Interviewer: The target is the tail terminator from Micromonosporaceae, with this sequence: MDLEDVVAELTTALAPTGLRVPPWGVERITPPAAVIALPERIDYDSTYGRGSDRWPDLPLVVLVGKPEARTSRKAVAAYADGSGPKSVKATLEAHTYTSCDSVRVAWAEFDNARYAGTDYLACIFHLDITGKGA

The starting design is a 78-residue minibinder: SEAELLADLALLFARPAEYRFLLRGGRWYLDVDQDGMRLRIPLDYSPRESADAIRRNTPVATPAALERAAEEALREAQ

The predicted pose of the binder on its target:
Amino acid sequence: MDLEDVVAELTTALAPTGLRVPPWGVERITPPAAVIALPERIDYDSTYGRGSDRWPDLPLVVLVGKPEARTSRKAVAAYADGSGPKSVKATLEAHTYTSCDSVRVAWAEFDNARYAGTDYLACIFHLDITGKGA
Amino acid sequence: SEAELLADLALLFARPAEYRFLLRGGRWYLDVDQDGMRLRIPLDYSPRESADAIRRNTPVATPAALERAAEEALREAQ
Repeated sequence: MDLEDVVAELTTALAPTGLRVPPWGVERITPPAAVIALPERIDYDSTYGRGSDRWPDLPLVVLVGKPEARTSRKAVAAYADGSGPKSVKATLEAHTYTSCDSVRVAWAEFDNARYAGTDYLACIFHLDITGKGA
Repeated sequence: SEAELLADLALLFARPAEYRFLLRGGRWYLDVDQDGMRLRIPLDYSPRESADAIRRNTPVATPAALERAAEEALREAQ
């Protein structure tokens, strides 16, 4: 799996949610936005032999706004929902991928996240991705 | 804050879900499993205190399943 290709496809898959994926190297985020991180771990040989990889945890961090704002809390709830038009899980799992074999949203957690010196209310989605080895 | 986040998530509590309180590393968490999605909410308070906060701040009745999960966690923590 090529990380750049998977990230591009995840960005495309997220379009129905209205979330922006910031370009590489930007110093500012305009919420609501999705920041796609590096995989926490790469499992080689997820099937017997070569040619199959698994990323059991690729964090996708949705930043919605200031933690104290009620609109932020309502927005993050909509993204964290397992169904509905804003659901990150439903949206990512509905897409047909070519850069990998499968994308599953395994679980999510709420947190405050600091980005470029600013605190945001966040939901961290933990993606489980499998596909062909690069 | 935790109380404010739980209040705004109260609409999720209006739908059927499975609930579990977990104690990990000295901190309580609430897992809500709903619509094929597991959400983990970190808590600053005990399961009883958190369930009470949800009851006070939710626009709908607190689910019986949430109350049972809080009672089970309290008994196991003894």

How does it sit on the target?

Designer: All structures and outcomes here are computed predictions, not experimental measurements. The binder's third strand pairs with a target strand through backbone hydrogen bonds to Ala108 and Phe110. Its first helix lies against the target's Arg73, Ala77, Asp81 and Phe110, with binder Glu4 and Asp8 forming salt bridges to that arginine.

Interviewer: What does the binder mutation p.Arg15His do?

Designer: Arg15, in a binder loop, forms a salt bridge with target Asp81. The mutant is a poorer predicted binder than the start. It has no reliable placement on the target, but histidine, shorter and mostly uncharged, probably cannot keep the bridge.

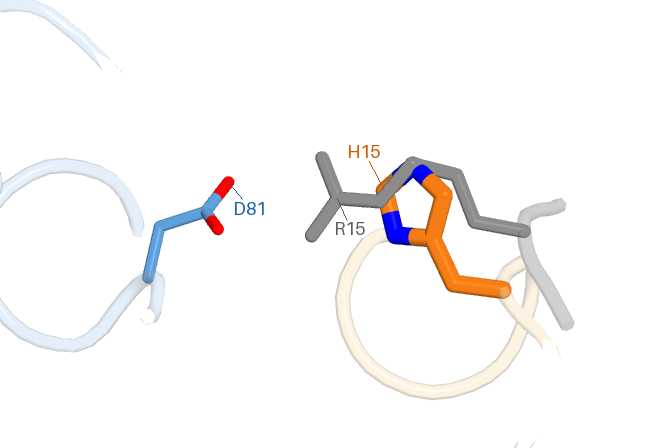
Close-up of p.Arg15His with target Asp81, showing the old side chain in gray, the new one in orange and the target in blue. Only one of the repeated predictions is pictured each time, with dashes for its possible hydrogen bonds; the text counts only contacts that most of the models share.

Interviewer: And p.Leu9Glu?

Designer: Leu9, on the binder's first helix, touches target Ala77 and Phe110. Predicted binding is reduced. The bound arrangement is uncertain, though burying a charge against these nonpolar residues would likely be costly.

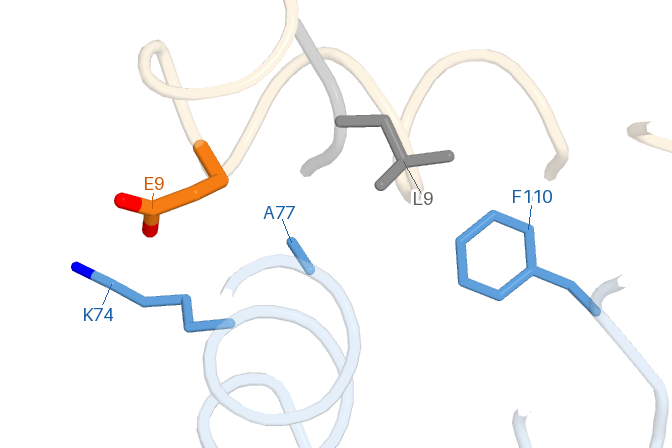
The p.Leu9Glu mutant overlaid on the earlier pose, with target Lys74, Ala77 and Phe110.

Interviewer: What about p.Leu5Gln?

Designer: Leu5, a turn earlier on that helix, rests against target Phe110. This is a predicted loss. No dependable complex emerges; a polar amide is presumably a poorer partner for the ring.

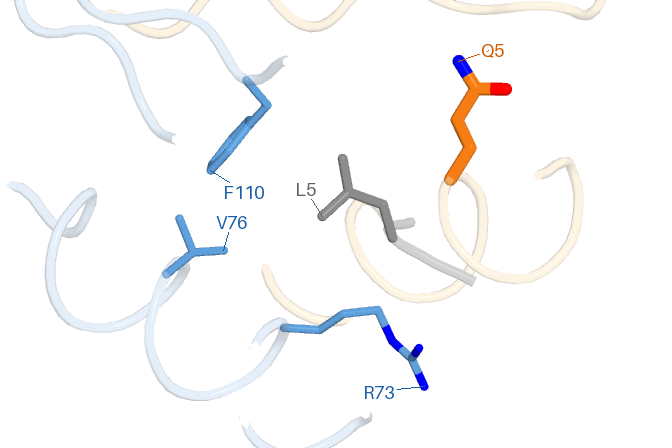
The p.Leu5Gln mutant overlaid on the earlier pose, with target Arg73, Val76 and Phe110.

Interviewer: How does p.Ile41Gly fare?

Designer: Ile41 meets target Phe110 from the binder's third strand. Glycine is expected to hurt. The new contacts are unclear, but removing the side chain probably sacrifices packing and loosens the strand.

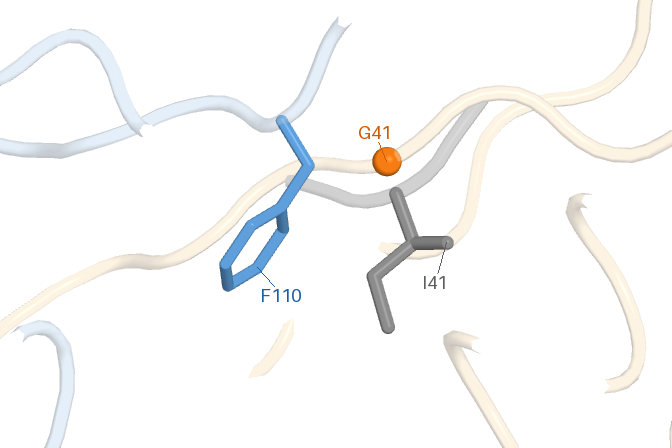
Close-up of p.Ile41Gly with target Phe110.

Interviewer: What happens with p.Arg15Leu?

Designer: This replaces the loop arginine paired with target Asp81, and it is predicted to weaken binding. The binder's position is unsettled. Leucine offers no charge to the aspartate, which may be why.

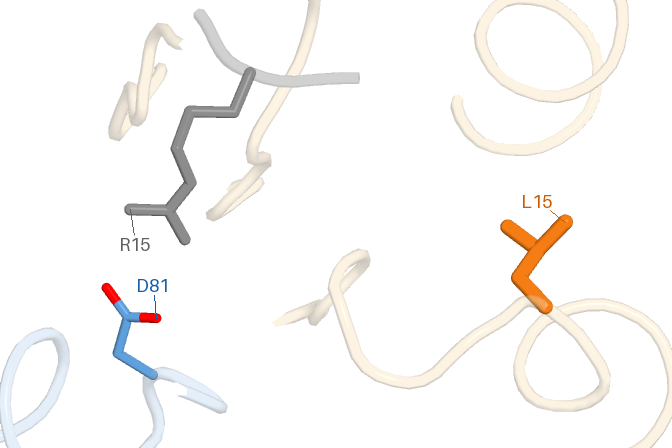
The p.Arg15Leu mutant overlaid on the earlier pose, with target Asp81.

Interviewer: And p.Met37Ile?

Designer: Met37, on the binder's third strand, reaches target Lys89, Val105, Ala108 and Phe125. Isoleucine gives a predicted loss. Without a trustworthy structure, I can only infer that shape matters: it is also hydrophobic, but shorter and branched near the backbone.

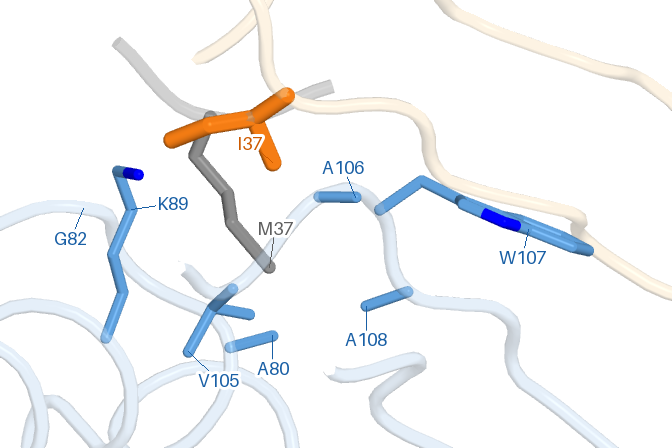
Close-up of p.Met37Ile with target residues including Lys89, Val105 and Ala108.

Interviewer: What about p.Met37Arg?

Designer: The same methionine is replaced, in its niche by target Val105 and Lys89. Predicted binding is reduced. How this mutant sits is unclear; arginine has the length, but might bring charge into a largely nonpolar site beside a lysine.

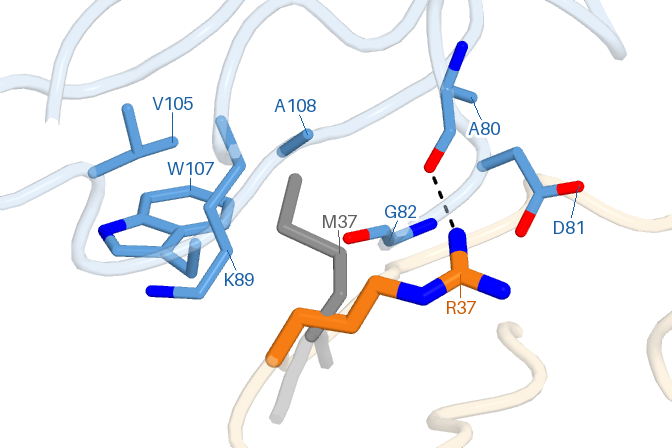
Close-up of p.Met37Arg with target residues including Lys89, Val105 and Trp107.

Interviewer: How does p.Arg15Ala compare?

Designer: It removes the side chain that bridges to target Asp81, and is expected to hurt. No firm placement results. Histidine, leucine and alanine all falling short suggests that arginine's charge and reach matter in the starting design.

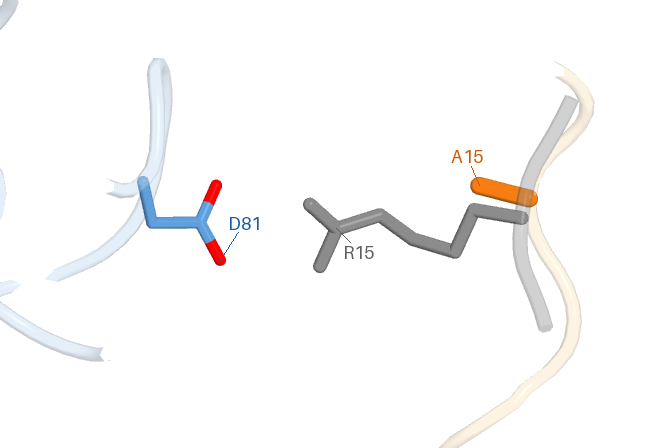
The p.Arg15Ala mutant overlaid on the earlier pose, with target Asp81.

Interviewer: And p.Ile41Lys?

Designer: Binder Ile41 lies against target Phe110. Lysine makes a poorer predicted binder. Its contacts cannot be assigned, but like glycine it probably fails to replace a hydrophobic side chain well suited to a strand.

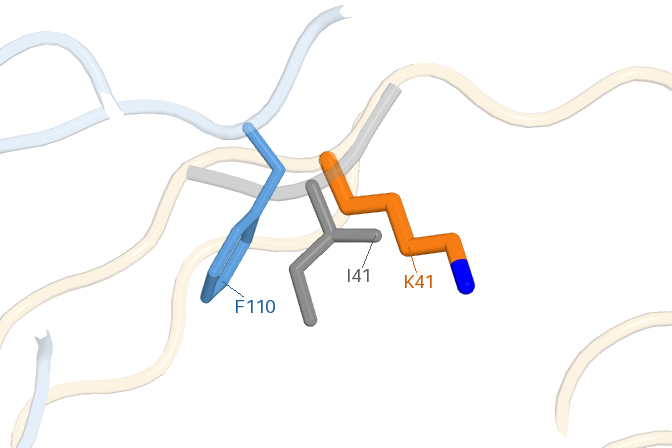
The p.Ile41Lys mutant overlaid on the earlier pose, with target Phe110.

Interviewer: What does p.Pro42Trp do?

Designer: Pro42, on the binder's third strand, only grazes target Phe110. The mutation is predicted to weaken binding. There are no reliable contacts to explain this; added bulk or the loss of proline's rigidity could be responsible.

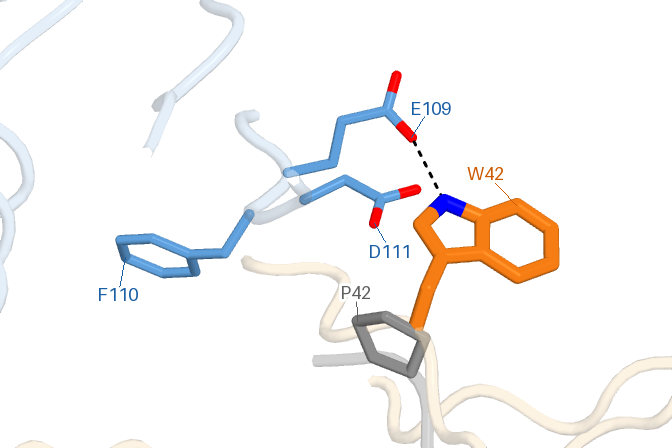
Close-up of p.Pro42Trp with target Glu109, Phe110 and Asp111.

Interviewer: And p.Arg38Val?

Designer: Binder Arg38 lies along target Trp107, and its backbone hydrogen bonds to target Ala108. Valine brings a predicted loss. The geometry is doubtful, but although valine suits strands, it may be too short to cover the tryptophan, and it has no positive charge to attract the ring.

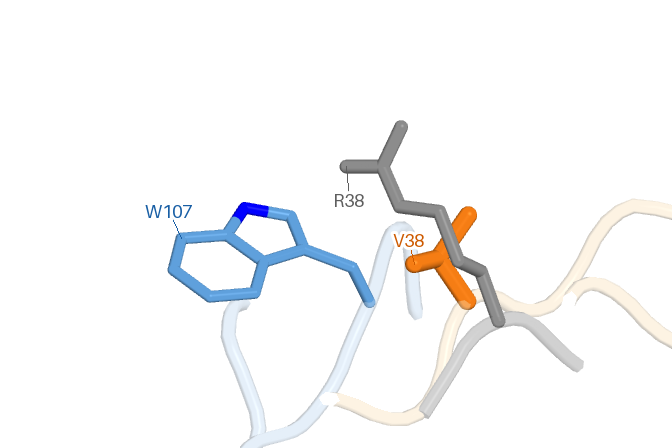
Close-up of p.Arg38Val with target Trp107.

Interviewer: What about p.Leu39Arg?

Designer: Leu39, next along the binder strand, nestles among target Ala80, Ala108 and Phe110. Arginine is expected to hurt. The complex is poorly defined, plausibly because this nonpolar patch cannot compensate for a buried charge.

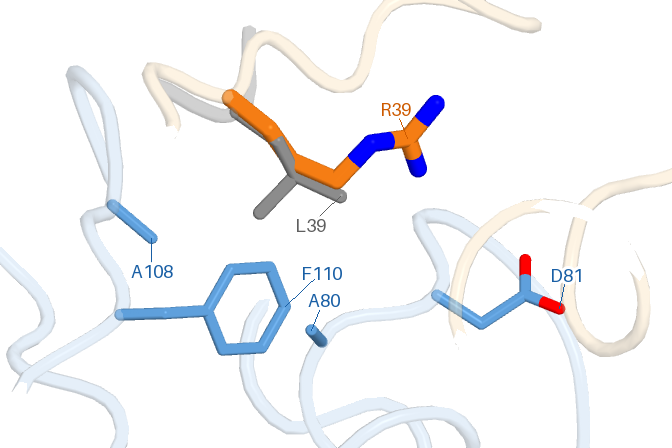
The p.Leu39Arg mutant overlaid on the earlier pose, with target Ala80, Asp81, Ala108 and Phe110.

Interviewer: And p.Leu39Ala?

Designer: This trims the leucine facing those two target alanines and Phe110. Predicted binding is reduced, so the start remains the running best. The fit is again uncertain, but a methyl group probably leaves the space underfilled.

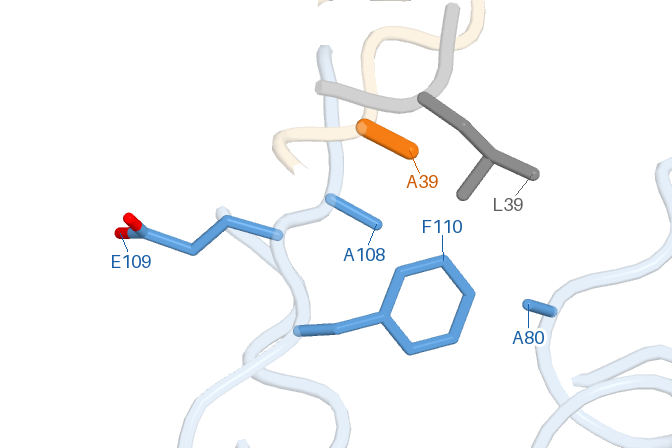
Close-up of p.Leu39Ala with target Ala80, Ala108, Glu109 and Phe110.

Interviewer: How does p.Arg40Ile fare?

Designer: Binder Arg40 touches the target's Trp107 and Glu109, while its backbone pairs with the target's Ala108 and Phe110. The mutant is a poorer predicted binder. It lacks a convincing bound structure; perhaps isoleucine misses both the reach to the ring and the charge that complements the glutamate.

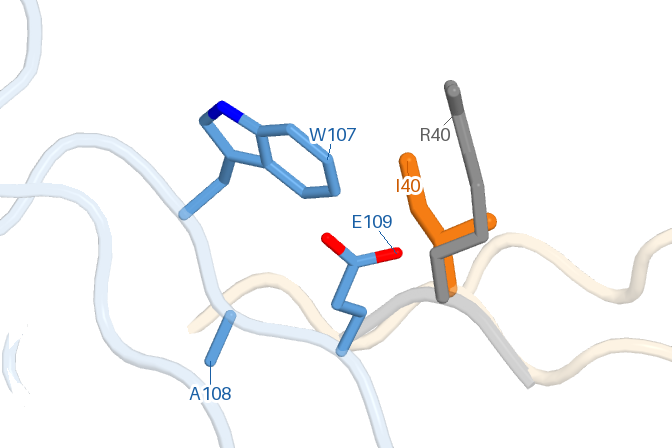
The p.Arg40Ile mutant overlaid on the earlier pose, with target Trp107, Ala108 and Glu109.

Interviewer: And p.Leu11Phe?

Designer: Leu11, on the binder's first helix, makes no consistent contact with the target. The mutation is a predicted gain and is carried into the running best. Phenylalanine touches target Ala77 and Asp81, so the larger ring apparently spans a gap that leucine leaves open.

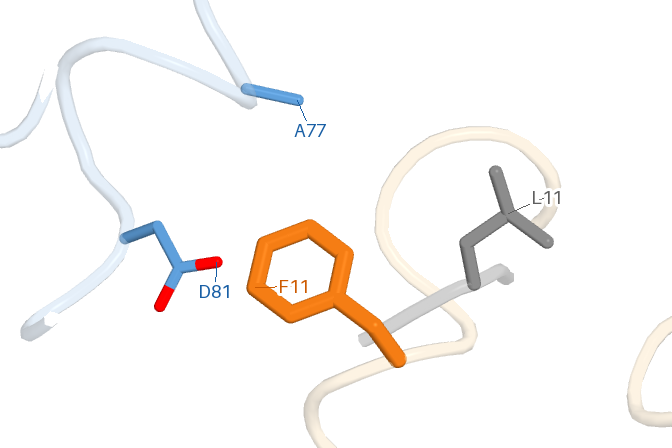
Close-up of p.Leu11Phe with target Ala77 and Asp81.

Interviewer: On that background, what does p.Leu5Phe do?

Designer: Binder Leu5 contacts target Phe110. Predicted binding is greatly improved, and this mutant becomes the running best. Phe5 keeps that contact and adds target Arg73 and Val76. Elsewhere, binder Asp35 meets target Gly82, and binder Glu4 stops packing against target Arg73. A broad nonpolar ring probably fills this site better than leucine or glutamine.

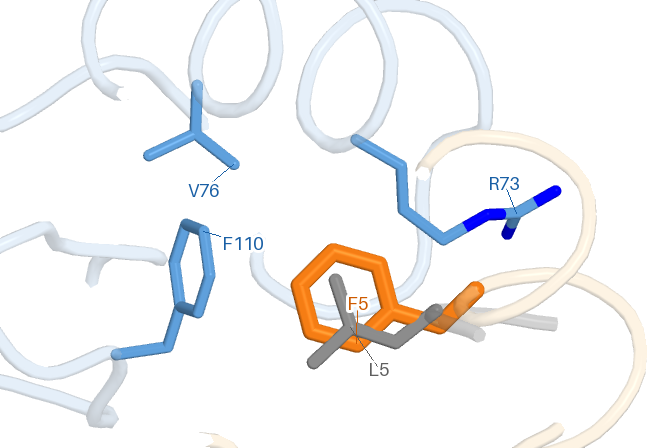
Close-up of p.Leu5Phe with target Arg73, Val76 and Phe110.

Interviewer: What about p.Phe5Met?

Designer: That ring touches target Arg73, Val76 and Phe110. Replacing it is predicted to weaken binding, so Phe5 stays. Methionine merely brushes Arg73, suggesting that a slender, flexible chain cannot cover the same surface.

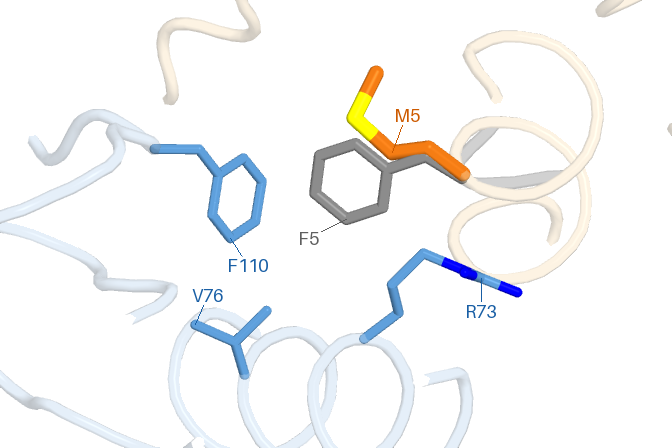
Close-up of p.Phe5Met with target Arg73, Val76 and Phe110.

Interviewer: And p.Leu39Phe?

Designer: Binder Leu39 sits against target Ala80, Ala108 and Phe110. This mutant is a better predicted binder and takes over as the running best. The ring has the same partners and may fill the space more fully than leucine or alanine, without arginine's charge. Binder Phe11 also gains target Ala80, while binder Phe5 loses target Val76. Binder Asp35 no longer touches target Gly82 or lies near target Asp81, which may ease repulsion between the two acids.

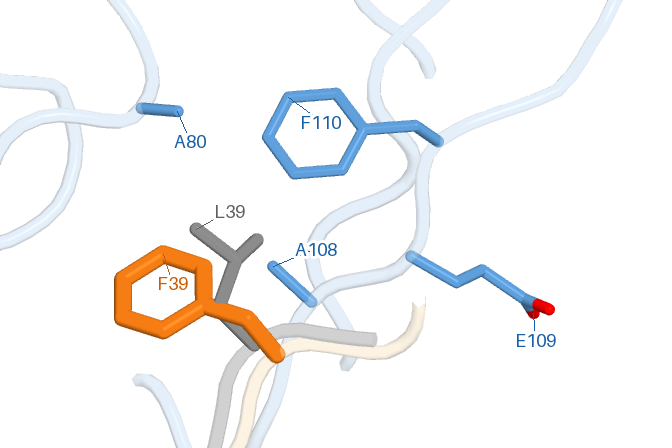
Close-up of p.Leu39Phe with target Ala80, Ala108, Glu109 and Phe110.

Interviewer: What happens with p.Arg38Glu?

Designer: Binder Arg38 still rests on target Trp107 and pairs with the backbone of target Ala108. The result is a large predicted loss, so arginine stays. Glutamate keeps both interactions, so the contacts alone do not explain it. Like valine, it may forfeit a cation's attraction to the ring, and its negative charge could also be unwelcome near target Glu109.

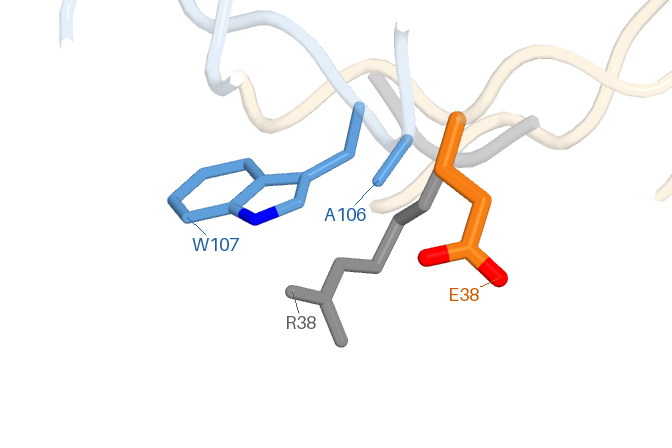
Close-up of p.Arg38Glu with target Ala106 and Trp107.

Interviewer: Which design ranks highest overall?

Designer: The one carrying p.Leu5Phe, p.Leu11Phe and p.Leu39Phe. It is a far better predicted binder than the start, with a confidently modelled interface.

Its sequence is: SEAEFLADLAFLFARPAEYRFLLRGGRWYLDVDQDGMRFRIPLDYSPRESADAIRRNTPVATPAALERAAEEALREAQ

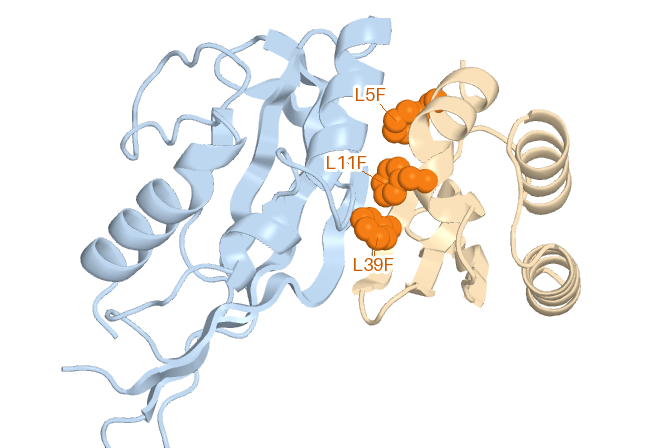
The whole final complex, with the target in pale blue, the binder in pale orange and side chains that differ from the start as orange spheres.

Interviewer: What does this target want from a binder?

Designer: The predictions favor a strand paired with the target backbone at Ala108 and Phe110, beside a helix whose Glu4 and Asp8 form salt bridges with target Arg73. They favor phenylalanine at binder positions 5 and 39, surrounding target Phe110 together with binder Leu9, Ile41 and Pro42, and another at position 11 over target Ala77, Ala80 and Asp81.

Along the binder strand, they prefer a flexible methionine at 37 and arginines at 38 and 40 against target Trp107. Arginine is also preferred at binder position 15 in the starting design, although its salt bridge is not among the final contacts. They disfavor polar or charged side chains in the hydrophobic patch, shrinking positions 39 or 41, the beta-branched replacements at 37, 38 and 40, tryptophan at 42, and especially glutamate at 38.